# Minibinder variants against a Flavobacteriaceae STAS/SEC14 domain-containing protein

The target was a STAS/SEC14 domain-containing protein from Flavobacteriaceae.

Target sequence: MIESAIKLDFGKITIIDNILIAELDEGILFDVEDNRKLLNLGNKIFKGMPYGYISNRVHSYAVNPMIYLDSSSTMNLKAIAVVSRNTVCQKNTLLEKQFYKEEDSFEVFDTLESAINWIRIKI

Starting binder sequence: MTERERRIIAIEQKTRDVKILTIAIAYYKEDYANTSSRLIRAKLKRGINSYLETRKQLKKEIAELKAQL

Predicted structure:
Amino acid sequence: MIESAIKLDFGKITIIDNILIAELDEGILFDVEDNRKLLNLGNKIFKGMPYGYISNRVHSYAVNPMIYLDSSSTMNLKAIAVVSRNTVCQKNTLLEKQFYKEEDSFEVFDTLESAINWIRIKI
Amino acid sequence: MTERERRIIAIEQKTRDVKILTIAIAYYKEDYANTSSRLIRAKLKRGINSYLETRKQLKKEIAELKAQL
């Protein structure tokens, strides 16, 4: 098990096993081009092998829901977890979930630990 | 932590939520204008309506909390 941290313009990325964990910066809009950078990174790091993505929403930011169209077409991305204890964020995330093709593979969690455990089952 | 401090923290978080919803509403409207898919447009419209109601409620809650300071 190897942990890695990668700094990006819009946040930071941690790698745990076959899981990419992102903590994005306060106040941004996470848009289509930003998400494509993360999808490309996931493909490079995991070399096309199945992986899961965790959005650890420790900061408040907006998400363009159209990003999930690209995520849905990314074959080796198998599951998306969103972590937040903010009830507004959780409600917003349920609206975002509707844009992901495989709704069974998109889920909201209160804790990072529960999201990691769920991802491990899905991949 | 005092009740006043709790109220201040709540006001700050709710204010951040209002700002984020305002940004999200603008981008949902832009996406709606730029897509022809009826299914996607319906999802975007539901999101806009939900965000507008949530923002309205948050603004009301912020005002109530400020009045209690």
């Amino acid at each position: 098990m190897i942990e890695s941290a990668i700094k990006l313009d819009f946040g930071k990325i941690t790698i745990i096993d076959n899981i990419l964990i992102a903590e994005l910066d306060e106040g941004i809009l996470f848009d289509v081009e930003d998400n494509r950078k993360l999808l490309n990174l996931g493909n490079k790091i995991f070399k096309g092998m199945p992986y899961g993505y965790i959005s650890n929403r420790v900061h408040s930011y907006a998400v363009n829901p159209m990003i999930y169209l690209d995520s849905s077409s990314t074959m080796n991305l198998k599951a998306i977890a969103v972590v937040s204890r903010n009830t507004v964020c959780q409600k917003n995330t349920l609206l975002e979930k509707q844009f992901y093709k495989e709704e069974d593979s998109f889920e909201v969690f209160d804790t990072l630990e529960s999201a990691i455990n769920w991802i491990r089952i899905k991949i | 932590m005092t009740e006043r401090e709790r109220r201040i923290i709540a006001i700050e978080q709710k204010t951040r939520d209002v700002k984020i919803l305002t940004i999200a509403i603008a981008y949902y409207k832009e996406d709606y204008a730029n897509t022809s898919s009826r299914l996607i447009r319906a999802k975007l419209k539901r999101g806009i309506n939900s965000y507008l109601e949530t923002r309205k409620q948050l603004k009301k809650e912020i005002a109530e909390l400020k009045a209690q300071l």

All structures and outcomes below are computed predictions, with no affinity measurements behind them.

## Contacts along both binder helices

The first mutant combined the binder replacements D17G, L44F and Y51E, and was predicted to destabilize the complex severely. In the starting binder, D17 hydrogen-bonded to target N86, L44 lay against target F99, and Y51 covered target N92 and L95. The mutant could not be placed reliably, so no single replacement could be blamed. The starting design remained the template, the running best on which each mutant was built.

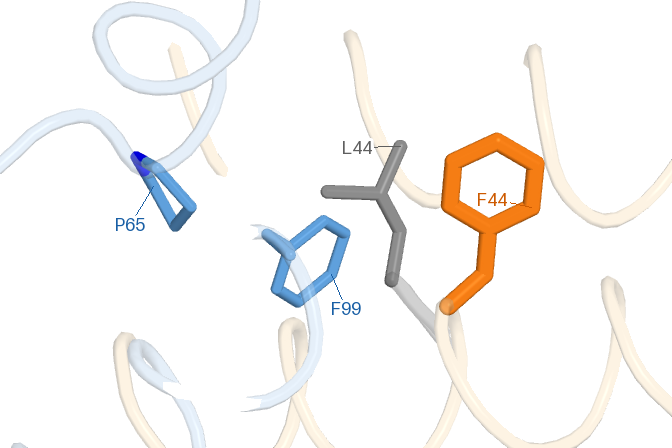
L44F is shown near target P65 and F99, with the old side chain gray, the new one orange and target residues blue. Only one of the repeated predictions is pictured each time, with dashes for its possible hydrogen bonds; a bond that most other predictions lack is treated as absent in the text.

I20N, in helix 1, came out ahead in the prediction. Isoleucine had rested on target S60, Y61 and A62, while asparagine kept S60 and Y61. A polar side chain may suit this loop better, although no new hydrogen bond appeared. This mutant became the template.

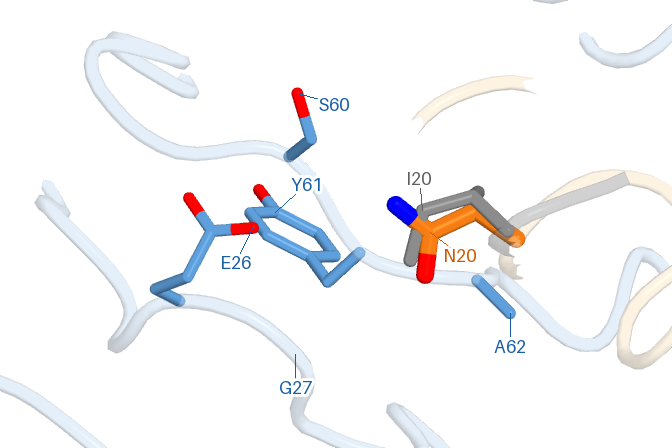
I20N is shown with target E26, S60, Y61 and A62.

L21I, Y28W and R46K together were computed to be favorable. Tryptophan kept tyrosine's contacts with target P65 and F99, reached L95 and hydrogen-bonded to the V63 backbone. Binder position 21 stayed marginal, and K46 gave up arginine's hydrogen bond to target Q98. Elsewhere, binder D17 and N20 gained hydrogen bonds to target S60 and E26, respectively. The larger ring plausibly helped, but its effect was not isolated. All three replacements were carried forward.

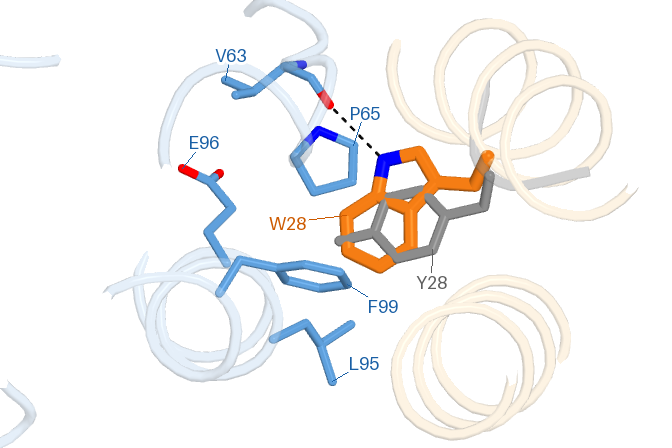
Y28W is shown among target V63, P65, L95 and F99.

The mutant with R16K, N20T and W28Y came out behind in the prediction. Lysine preserved the salt bridge to target E26, but threonine lost asparagine's hydrogen bonds to target E26 and the S60 backbone. Tyrosine no longer reached target V63 or L95. Losses at either site could have contributed.

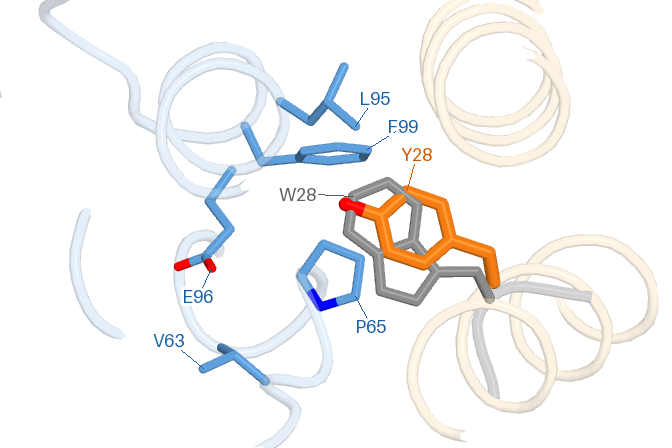
W28Y is shown beside target V63, P65, L95 and F99.

## Helix 2 and the target helix

Y51I alone was predicted to destabilize the complex. Tyrosine had spanned target N92 and L95, whereas isoleucine met only L95. The shorter, branched side chain probably covered this face of the target helix less well than the ring.

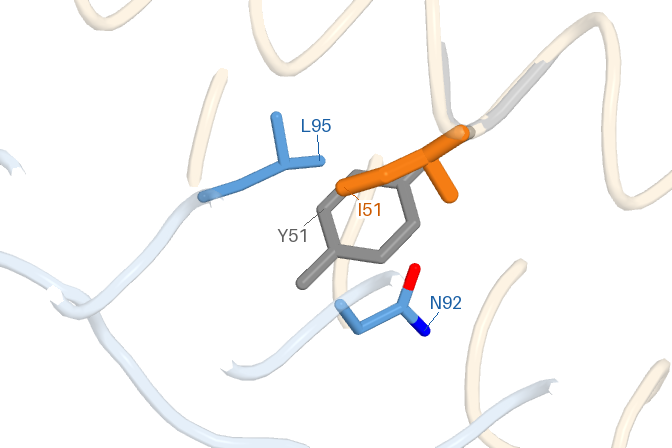
Y51I is shown opposite target N92 and L95.

K43Y was computed to be unfavorable. Both side chains lay against target Q98 and F99, but only lysine hydrogen-bonded to the Q98 backbone. This suggested that a flexible chain ending in a charged donor offered something that packing alone did not.

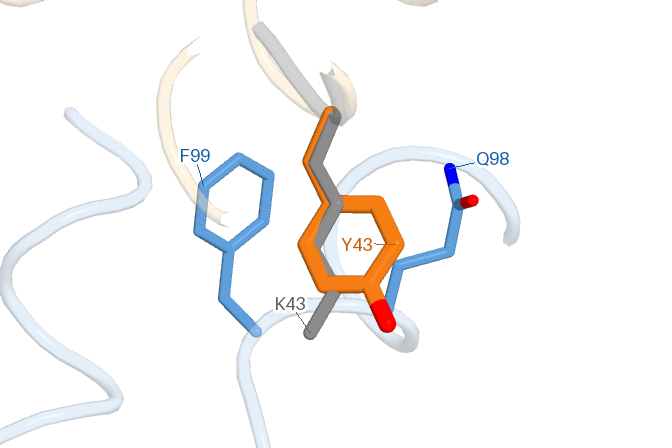
K43Y is shown with target Q98 and F99.

## The target loops and the M66 patch

Combining R16D, I40V and L58K put the mutant far behind in the prediction. Aspartate replaced a salt bridge to target E26 with a nearby like charge, and binder Q13, D17 and N20 lost hydrogen bonds to the target loops. Binder V40 still met target M66, and K58 still met target V88. Repulsion was a likely cause, though the other replacements could have added to it.

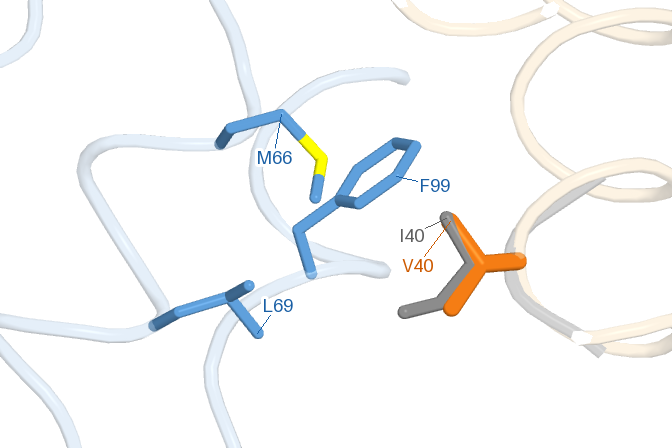
I40V is shown near target M66, L69 and F99.

N20L, W28F and D31F were computed to be strongly unfavorable as a set. No trustworthy bound arrangement emerged, so the new contacts were unknown. Leucine and phenylalanine could not supply the side-chain hydrogen bonds made by binder N20 and W28, which may have been part of the cost.

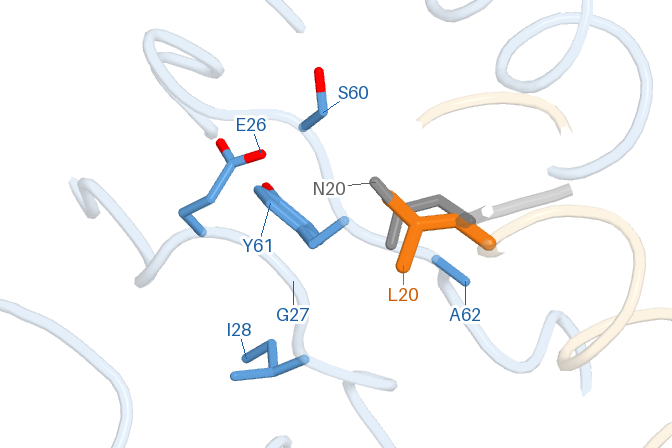
N20L is shown between target E26, G27, S60 and Y61.

Binder D31N left the predicted stability essentially unchanged. Asparagine stayed against target M66 and added a hydrogen bond to N64. A new hydrogen bond need not bring a net gain, since its partners must give up bonds to water. The template kept aspartate.

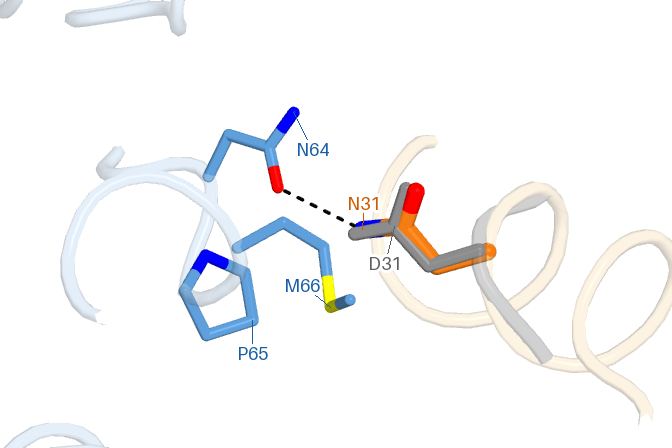
Binder D31N is shown with target N64, P65 and M66.

N20T, I21S and Y27K, all in helix 1, were predicted to stabilize the complex. Lysine kept tyrosine's contact with target L29, reached N64 and formed a salt bridge with the target's D31. Threonine hydrogen-bonded to target S60 but let go of E26, and serine made no lasting contact. Because N20T had also appeared in a losing mutant, the new charge pair was an attractive but unproven explanation. All three replacements entered the template.

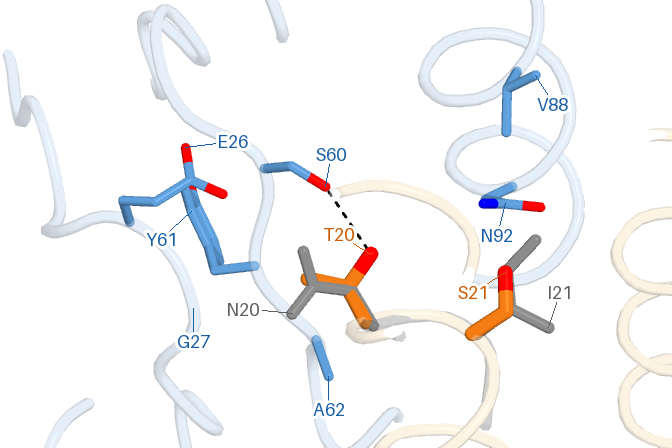
N20T and I21S are shown with target E26, S60, Y61, V88 and N92.

## Around target P65, L95 and F99

G47Q, in helix 2, came out far behind in the prediction. Glycine had only grazed target L95, while glutamine pressed against P65 and L95. Although new hydrogen bonds formed elsewhere, binder W28 lost its bond to the target V63 backbone, and binder I23 left target L29. The added bulk probably disturbed how the neighboring helix sat.

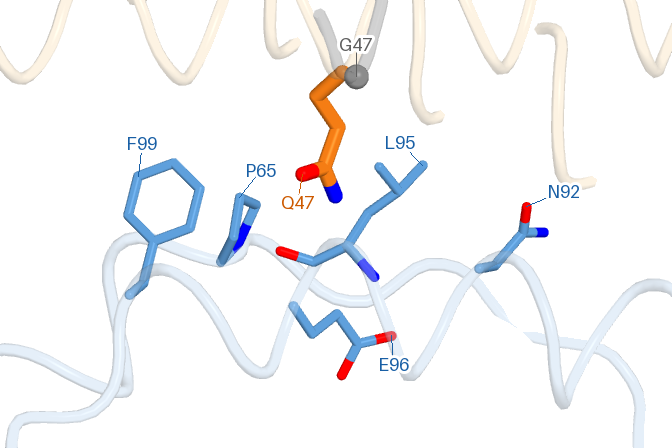
G47Q is shown among target P65, N92, L95 and F99.

A24M, I40E and K43R were predicted to destabilize the complex greatly. Arginine preserved lysine's contacts. Glutamate largely withdrew from target M66, leaving a charge beside a hydrophobic patch. Methionine pressed on target A62 and V63, where alanine had just brushed A62, and binder T20 lost its hydrogen bond to target S60. Charge or crowding could have been responsible, but the effects were not separated.

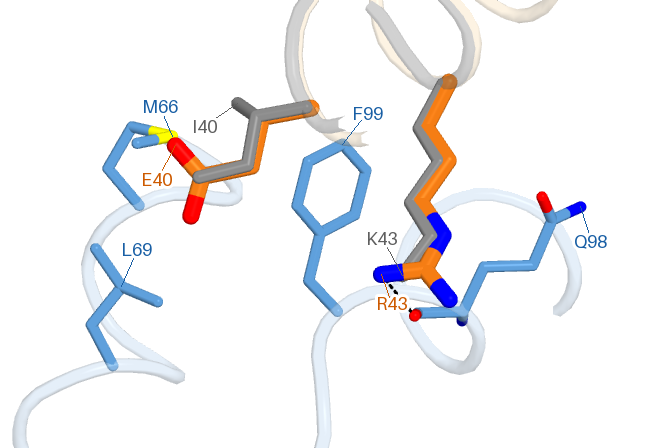
K43R and I40E are shown with target M66, L69, Q98 and F99.

Binder D31T came out level with the template in the prediction and was not kept. Threonine rested on target M66, as aspartate and asparagine had, suggesting that this contact did not need a negative charge.

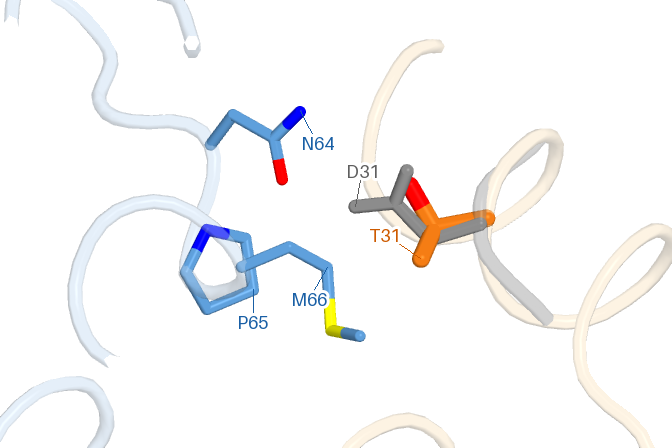
Binder D31T is shown beside target N64, P65 and M66.

The helix 2 replacements L44F, K46T and S50T were computed to be roughly neutral. Phenylalanine extended leucine's contact with target F99 to P65 and M66, while binder I40 lost M66, perhaps an even trade. Binder position 46 lost its faint contact with target Q98, and position 50 stayed on target L95. The template was retained.

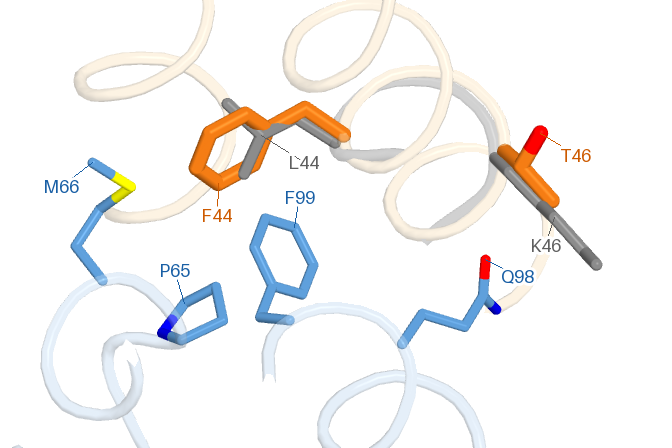
L44F and K46T are shown near target P65, M66, Q98 and F99.

## The target Q98 backbone and the loops facing helix 1

With A10E, D17L and K43F, the mutant fell far behind in the prediction. Binder position 10 remained out of contact. Leucine lost aspartate's hydrogen bonds to target S60 and N86, and phenylalanine left target Q98 for M66 and L69 while keeping F99. The binder shifted, taking its T20 away from target S60 and Y61. The lost polar contacts may have held it in register.

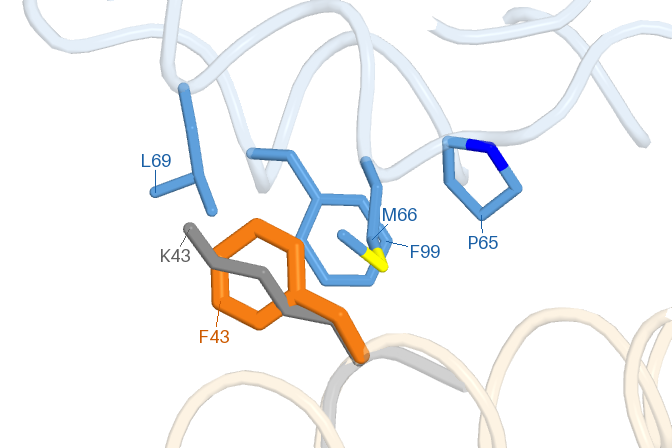
K43F is shown with target M66, L69 and F99, with the old binder laid onto the new pose.

On its own, K43M was computed to be highly unfavorable. Methionine still touched target F99 but lost both the packing and the backbone hydrogen bond at Q98. Since methionine resembles lysine in length and flexibility, this pointed, as K43Y had, to the value of the charged amino group.

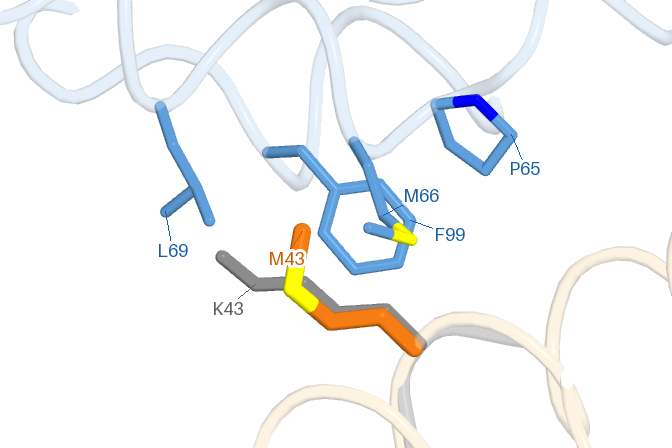
K43M is shown near target P65, M66, L69 and F99, with the old binder superimposed on the new pose.

Q13S, K27A and W28Y made little difference to predicted stability and were not adopted. Binder position 13 remained peripheral. Alanine kept target L29 but lost the salt bridge to target D31, and tyrosine retained only target P65. The binder's own D31 gained a hydrogen bond to target N64. The contacts did not explain the tie, which cautioned against treating binder K27 or W28 as essential.

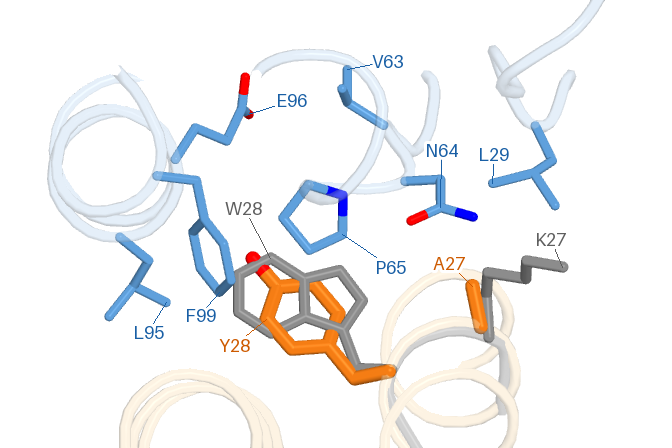
W28Y and K27A are shown with target L29, V63, N64, P65 and F99.

## The whole interface

The best design carried I20T, L21S, Y27K, Y28W and R46K, and came out far ahead of the start in the prediction.

Final binder sequence: MTERERRIIAIEQKTRDVKTSTIAIAKWKEDYANTSSRLIRAKLKKGINSYLETRKQLKKEIAELKAQL

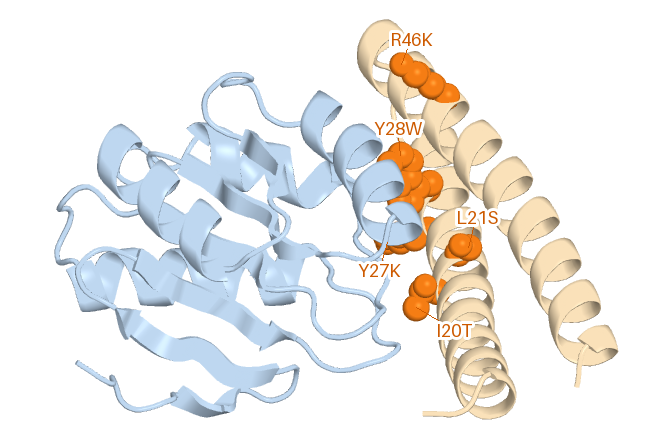
The whole final complex is shown with the target pale blue, the binder pale orange and side chains that differ from the start as orange spheres.

On binder helix 1, the predictions favored polar side chains facing the target loops: a positive charge at 16 for target E26, aspartate at 17 for target S60 and N86, and asparagine or threonine at 20. Only position 20 was varied alone among these. Binder K27 and W28 arrived in favorable combinations, although alanine and tyrosine did about as well alongside Q13S. Binder position 31 accepted aspartate, asparagine or threonine.

On helix 2, single replacements supported lysine at 43 for the target Q98 backbone, glycine at 47 where space seemed tight, and tyrosine at 51 across target N92 and L95. Hydrophobic side chains at binder positions 40, 44 and 58 covered target M66, F99 and V88, respectively.

The predictions argued most directly against bulk at binder position 47, an uncharged residue at 43 and trading the ring at 51 for isoleucine. Less directly, combined replacements argued against acidic residues near target E26 or M66, and against hydrophobic residues in place of the binder's hydrogen-bonding side chains at 17 and 20.